Scientist: An arginine on a helix, right beside another on a loop, marks this site on a DUF2442 domain-containing protein from Chloroflexota. The sequence may cover just one domain.

The target is: MVWIVDAKYVKDYQIWLRFNDNTEKIIDFKQKIFSENRRIFMPLKDMEYFKQVFLNRDSDTIQWPNGADIAPETLYGWQPIPVLQREPAM

The starting 91-residue minibinder is: MSLRKFLRIFLYYVAAKRGGDAAELVTEAYSVLTDAEEEDSEEARKAFFVDRLRRLLNAKGFDGEAQARFVRNVPYEGLGEALIELALENQ

Computed backbone of the complex, before any changes:
């Protein structure tokens, strides 16, 4: 079972994630957000709203203030962006 | 325990007992929760969630007794009762 232990907004529609197995990745959400048509996800198209992402420590995944969230298992399967393979400052 | 955390743990149990991909089950269940938010009332959201989750579990071979056990342990008041009644009707 995977879950998210840390998350930070990076820039644009990109979020850095760390999972319980110490996997770290930066995911670009732009394509997923702009292909999504369900009402609860529509505010995420606004970058200022997207930046309000937080780690919900009860569900162990990222969430937005209106309750929109994405399963840790879904995020674990997504391809990260190639950011020169440098770790964020930890 | 949140409903999402309980649901994930339960679906991993279902995958272990019935086979299949736990990550796929969780992804589908999150999609059902997202779809339920399109409903305009709490009762409609609960009814939608119960109906769709039951269909998902049936498609994975989850029997009525296992569905009833899930419902009795869910931390979502009222939803548990509805799933129990539906599971008993499908025995």
């Amino acid at each position: 079972m995977v879950w998210i232990v840390d998350a930070k907004y990076v820039k644009d529609y990109q979020i850095w994630l760390r999972f319980n197995d110490n996997t770290e990745k930066i995911i670009d959400f732009k394509q997923k957000i702009f292909s999504e048509n369900r009402r609860i996800f529509m505010p995420l198209k606004d970058m200022e709203y997207f930046k309000q992402v937080f780690l919900n420590r009860d569900s162990d995944t990222i969430q937005w203030p209106n309750g929109a969230d994405i399963a840790p298992e879904t995020l674990y399967g997504w391809q990260p962006i190639p950011v020169l393979q440098r770790e964020p400052a930890m | 325990m949140s409903l999402r955390k309980f649901l994930r743990i339960f679906l991993y149990y279902v995958a272990a007992k019935r086979g299949g991909d736990a990550a796929e089950l969780v992804t589908e269940a999150y999609s059902v929760l997202t779809d339920a938010e399109e409903e305009d009332s709490e009762e409609a959201r609960k009814a939608f969630f119960v109906d769709r989750l039951r269909r998902l579990l049936n498609a994975k071979g989850f029997d009525g007794e296992a569905q009833a056990r899930f419902v009795r342990n869910v931390p979502y008041e009222g939803l548990g009762e509805a799933l129990i009644e539906l599971a008993l009707e499908n025995q």

Colleague: Every structure here is modeled, so each effect on binding is a prediction rather than a measurement. The binder meets the target with its first two helices. Each round edits the incumbent, the best binder so far.

Scientist: What does L56I do?

Colleague: It scores below the starting design. Neither leucine nor isoleucine at this helix 3 position keeps in contact with the target, so the interface offers no explanation. Isoleucine branches near the backbone and may suit the helix less well.

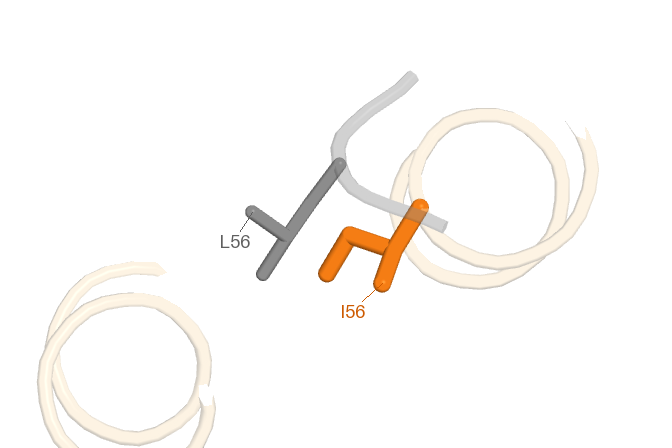
L56I has no target residue near enough to draw; close-ups show old side chains in gray, new ones in orange and target residues in blue. Only one of the repeated predictions is pictured each time, with dashes for its possible hydrogen bonds; the text goes by what most predictions agree on, which may be fewer bonds.

Scientist: And E38A, on helix 2?

Colleague: That is predicted to bind more weakly. The glutamate lies against target R39, forms a salt bridge with it and hydrogen-bonds to its backbone. Alanine, short and uncharged, keeps none of this, which probably explains the loss.

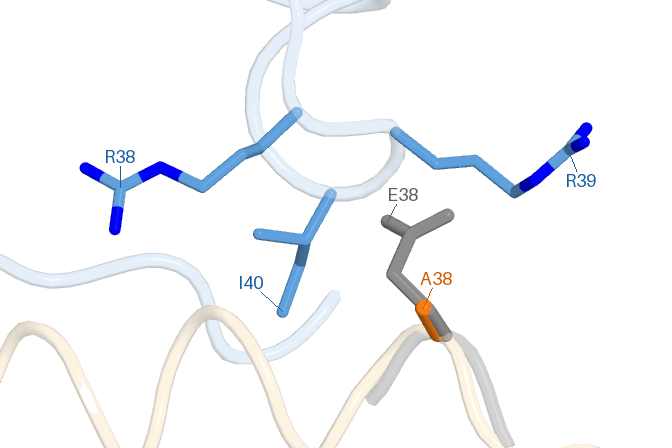
E38A is shown with target R38, R39 and I40.

Scientist: What about R4E, on helix 1?

Colleague: It scores far below the incumbent. Binder R4 rests against target D69 in a salt bridge, whereas the variant has no reliable placement. Setting one acid opposite another likely turns attraction into repulsion.

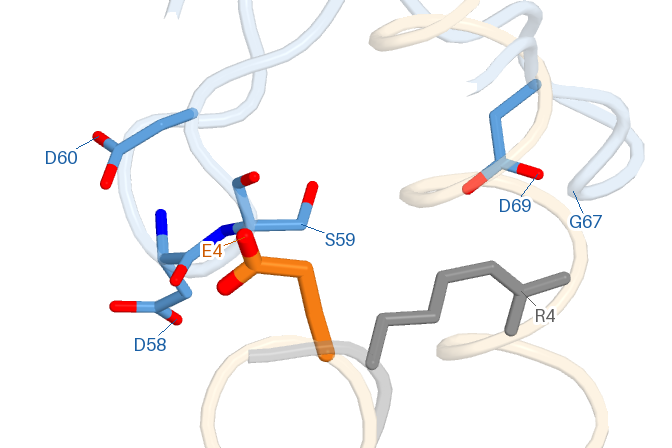
R4E is overlaid on the earlier pose, near target D58, S59, D60 and D69.

Scientist: How do R4K, I9V and E38R fare together?

Colleague: They are inferior by the score. K4 keeps the salt bridge to target D69, and V9 sits against target M1, which isoleucine only grazed. The new arginine merely brushes target R39, replacing an opposite charge with a like one. That is a plausible cause, though this round cannot separate the edits.

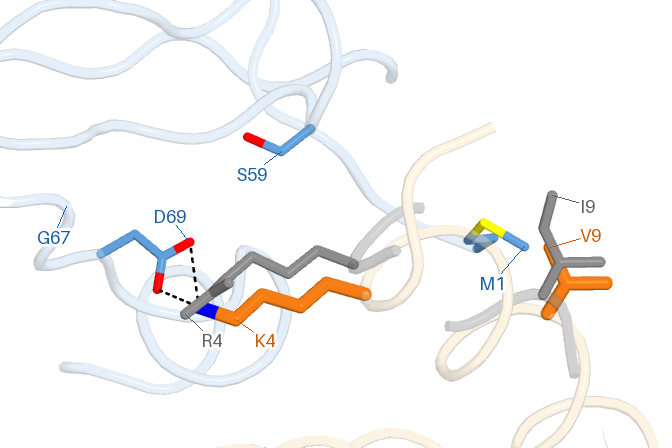
R4K and I9V appear with target M1, S59, G67 and D69.

Scientist: What happens with E38D?

Colleague: It is expected to be a weaker binder. Aspartate retains the packing, salt bridge and hydrogen bond with target R39, and adds a bond from its own backbone. The contacts don't explain the drop; perhaps the shorter side chain makes them with poorer geometry.

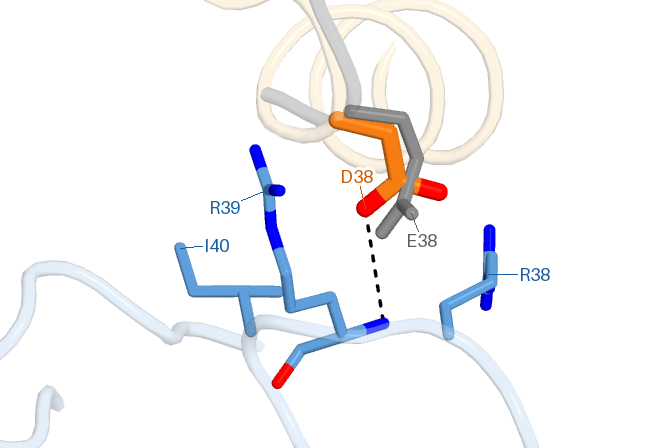
E38D sits beside target R38, R39 and I40.

Scientist: And V26A, earlier in helix 2?

Colleague: It is predicted to bind much more weakly. Valine nestles against target E73, and with alanine the binding arrangement becomes uncertain. The missing methyl groups may be needed to fill that space.

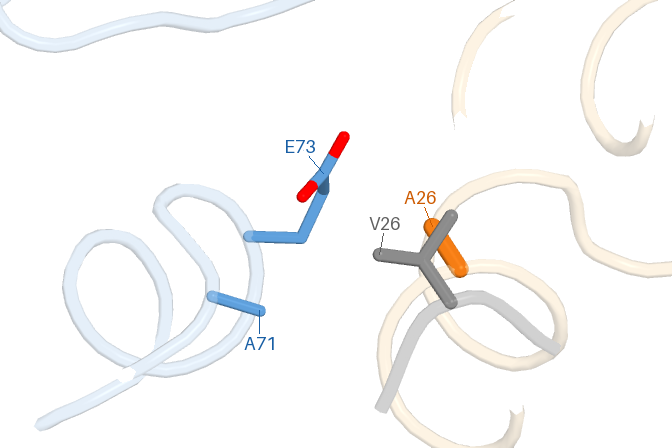
V26A is drawn with target A71 and E73.

Scientist: What does E38M give?

Colleague: A design far inferior by the score. Glutamate's hold on target R39 gives way to a complex that cannot be modeled with confidence. Methionine has length but no charge, suggesting that reach alone is insufficient.

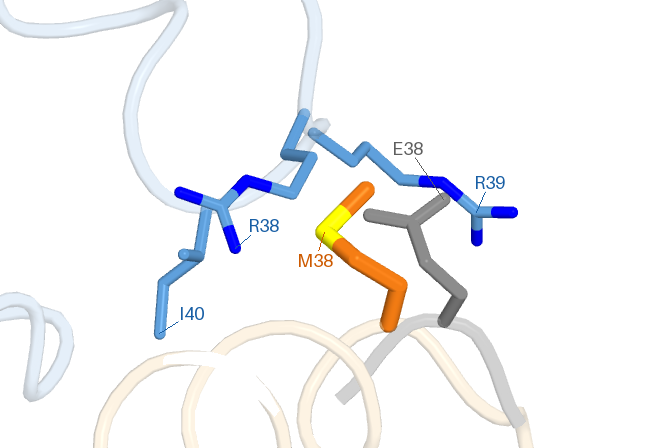
E38M is laid onto the earlier pose beside target R38, R39 and I40.

Scientist: Suppose the edits are R8E, Y12E and D40L.

Colleague: That variant scores far below the incumbent and finds no dependable docking position. Binder R8 had touched target M1 and P72, bonded to the backbone of target V2 and paired with target E73. Binder Y12 had met target M1 and hydrogen-bonded to that same E73, while binder D40, in a loop, only skimmed target R39. New acids near E73 are probably repelled, but no edit is isolated.

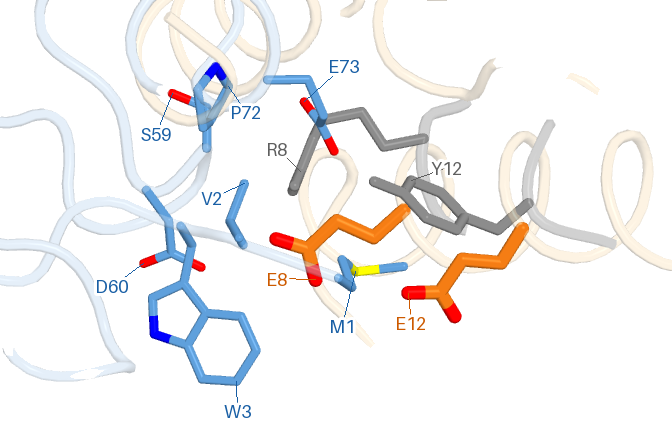
R8E and Y12E are superimposed on the earlier pose, with target residues including M1, V2, P72 and E73.

Scientist: How about V26T?

Colleague: It is predicted to bind more weakly. Threonine has valine's branched shape and still leans on target E73, but swaps a methyl for a hydroxyl. Alongside the larger loss with alanine, this suggests that both bulk and nonpolar character matter.

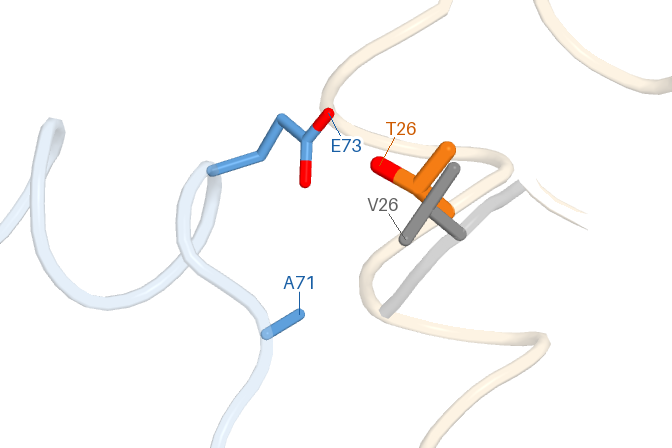
V26T appears next to target A71 and E73.

Scientist: And R4Y, R8L and D35A together?

Colleague: The result is expected to be a much weaker binder. The original residues form salt bridges with target D69, E73 and R38, respectively. Their replacements are all neutral, and no convincing complex emerges. Lost charge pairing is the likely reason, with each edit's share unknown.

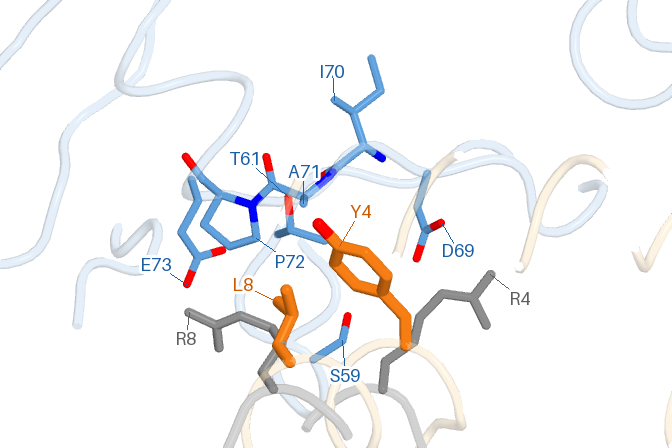
R8L and R4Y are placed on the earlier pose, near target residues including D69, P72 and E73.

Scientist: What comes of Y12H, on helix 1?

Colleague: It scores above the starting design and becomes the incumbent. Like tyrosine, histidine touches target M1 and E73 and hydrogen-bonds to the latter. Nearby, binder I9 now settles against target M1. The smaller ring may allow a closer fit while preserving the polar contact.

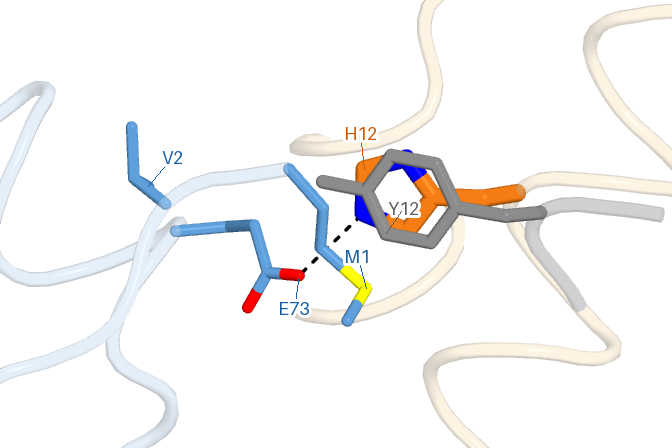
Y12H is shown with target M1, V2 and E73.

Scientist: What about adding L3F, F48Y and Q67F?

Colleague: The combination is predicted to bind more tightly, and all three are carried forward. These positions, on helices 1, 3 and 4, have no lasting target contact before or after. Binder R4 shifts its packing from target D69 to S59, keeping the D69 salt bridge. An indirect effect through the binder's fold is possible, but no single edit can be credited.

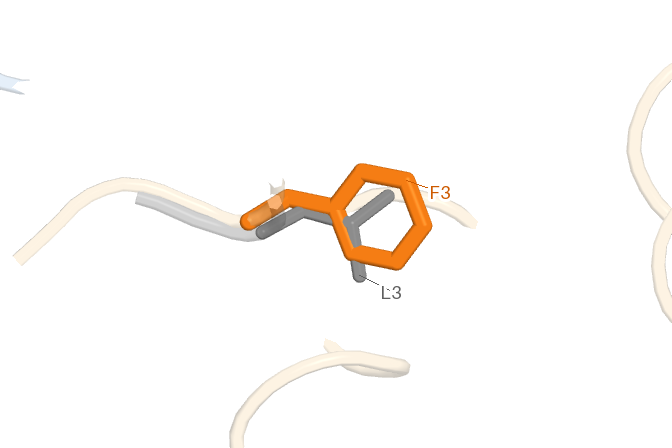
L3F is shown with no target residue in drawing range.

Scientist: And Y30A, in the middle of helix 2?

Colleague: It is far inferior by the score. The tyrosine spreads across target D69, I70 and A71, and alanine loses that whole patch. Binder S2 also lets go of target D58, and binder R4 of target S59, so the ring may help seat neighboring parts of the interface.

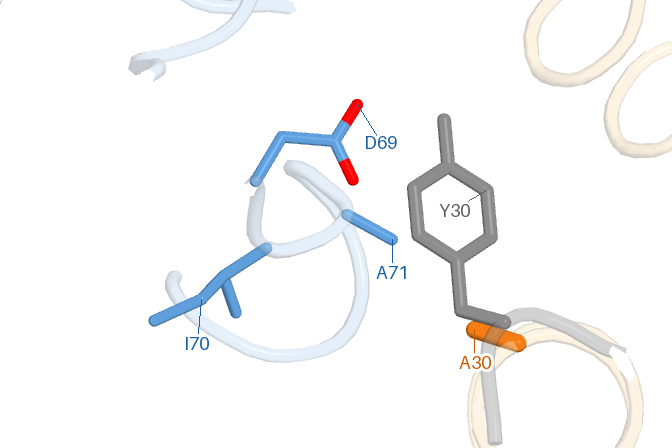
Y30A is drawn with target D69, I70 and A71.

Scientist: How does a round with H12Y, E37L and E38Q turn out?

Colleague: It scores far below the incumbent. Y12 keeps histidine's contacts. L37 still touches target I40 but loses its backbone's bond to target R39. Q38 rests on target R38 and bonds to R39 through its own backbone, where glutamate bonded to the target's. Binder Y30 also slips off target D69. Tyrosine already trailed histidine at position 12, so the reversal may contribute, as may removing the acids.

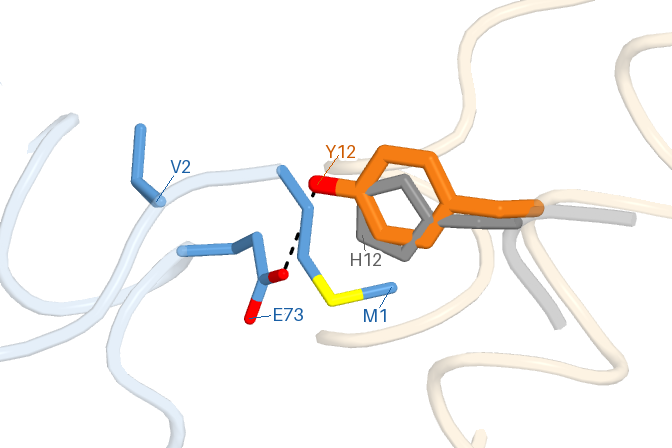
H12Y appears with target M1, V2 and E73.

Scientist: What does L86F do, on helix 5?

Colleague: It is superior by the score and joins the incumbent. Neither side chain has a persistent target contact, and a salt bridge from binder D40 to target R39 disappears, so the contacts don't account for the gain. Phenylalanine might improve packing within the binder.

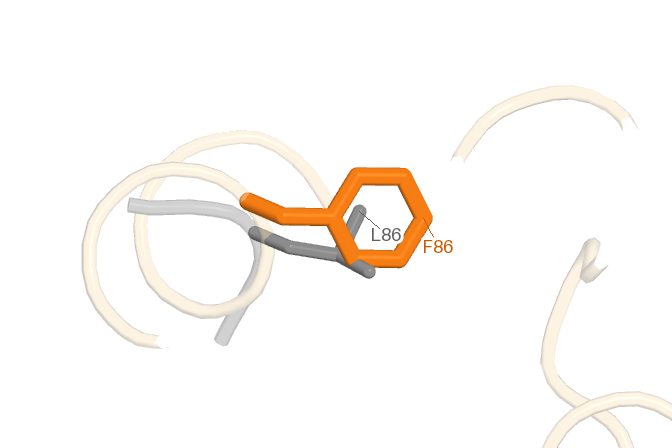
L86F is pictured with no target residue close enough to include.

Scientist: And R4Y, E37Y and E38D?

Colleague: Together they are predicted to bind much more weakly. Y4 touches target D69 without arginine's salt bridge. Y37 adds packing against target R39, while D38 forms a salt bridge there but loses glutamate's packing and hydrogen bond. Binder R45 also comes near that positive residue. Poorer charge matching may contribute, and E38D was already unfavorable alone.

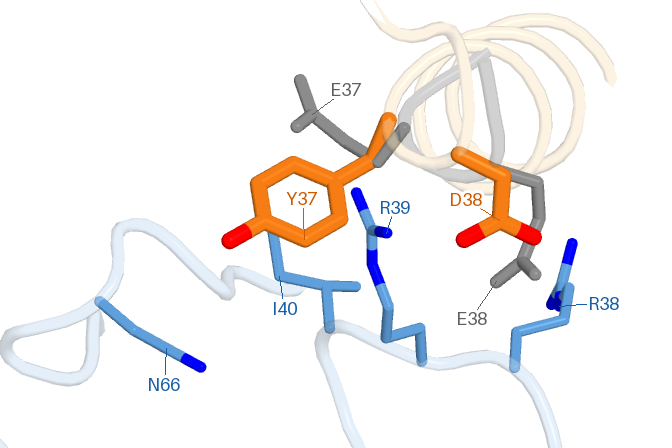
E37Y and E38D are shown among target R38, R39, I40 and N66.

Scientist: What about S31K, on helix 2?

Colleague: It is expected to be a far weaker binder. Serine hydrogen-bonds to target R38 through both side chain and backbone, whereas lysine hardly meets it. Binder D35, E37 and E38 also lose contacts with target R38, I40 and R39, respectively. A long, positive side chain probably crowds and repels the arginine.

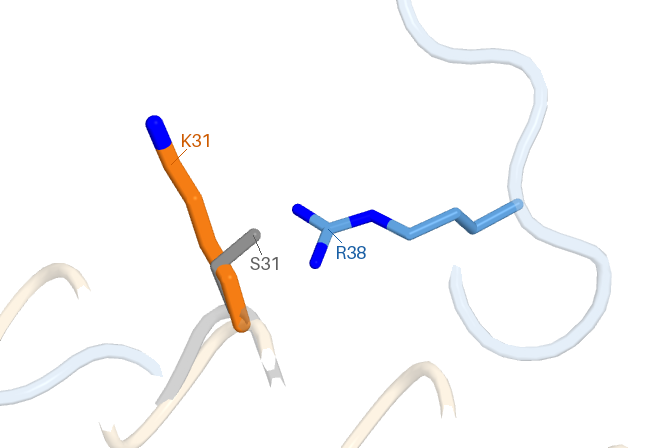
S31K is drawn beside target R38.

Scientist: And E37P?

Colleague: That scores far below the incumbent. Glutamate lies against target I40 and bonds through its backbone to target R39; proline does neither. Binder S31 loses its backbone bond to target R38, and binder D35 its salt bridge. Proline lacks an amide hydrogen and may distort this end of helix 2.

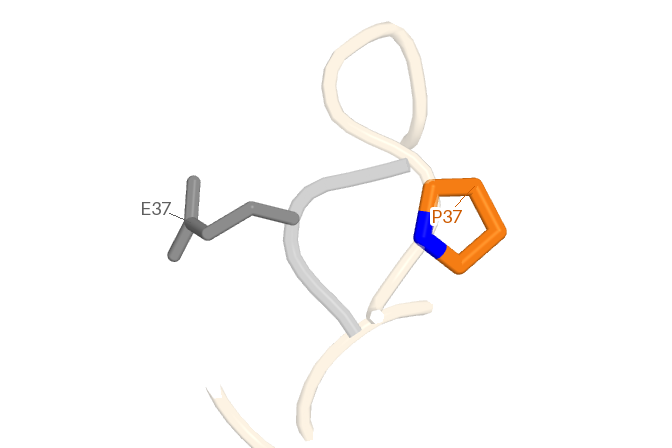
E37P is shown with the old binder laid onto the new pose and no target residue near enough to draw.

Scientist: What happens with Y30E, E38L and D40A?

Colleague: The variant is far inferior by the score, and its position on the target is unresolved. It gives up the ring covering target D69, I70 and A71, the glutamate holding target R39, and an aspartate at that arginine's fringe. Target D69 may also repel the new acid, though these effects cannot be disentangled.

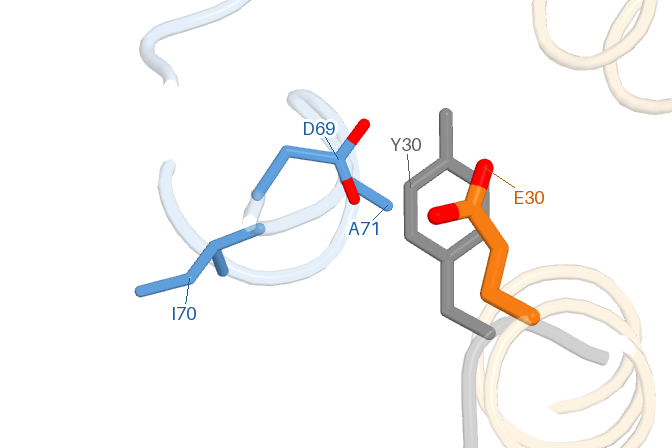
Y30E appears with target D69, I70 and A71.

Scientist: Which design comes out best overall?

Colleague: The one carrying L3F, Y12H, F48Y, Q67F and L86F. It scores far above the start, and its interface is predicted with confidence.

Its sequence is: MSFRKFLRIFLHYVAAKRGGDAAELVTEAYSVLTDAEEEDSEEARKAYFVDRLRRLLNAKGFDGEAFARFVRNVPYEGLGEALIEFALENQ

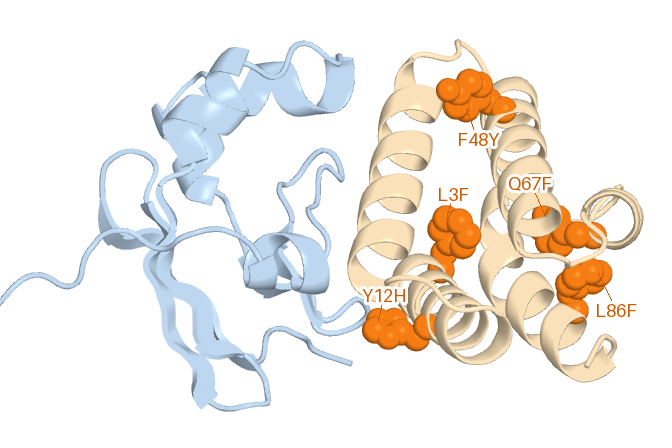
The final complex shows the target in pale blue and the binder in pale orange, with side chains changed from the start as orange spheres.

Scientist: So what does this target want from a binder?

Colleague: The predictions favor positive side chains on helix 1, where R4, K5 and R8 pair with target D69, D60 and E73. They prefer histidine to tyrosine at binder position 12, next to target M1 and E73.

On helix 2, they favor nonpolar, branched V26 against target E73 and the broad ring of Y30 across target D69 to A71. Small, polar S31 and acidic D35 suit target R38, while glutamate at binder position 38 suits target R39 better than any replacement tried. Aromatic residues away from the interface may help indirectly.

The things to avoid are like charges facing the target's acids or arginines, alanine at binder position 26 or 30, and proline near the end of helix 2.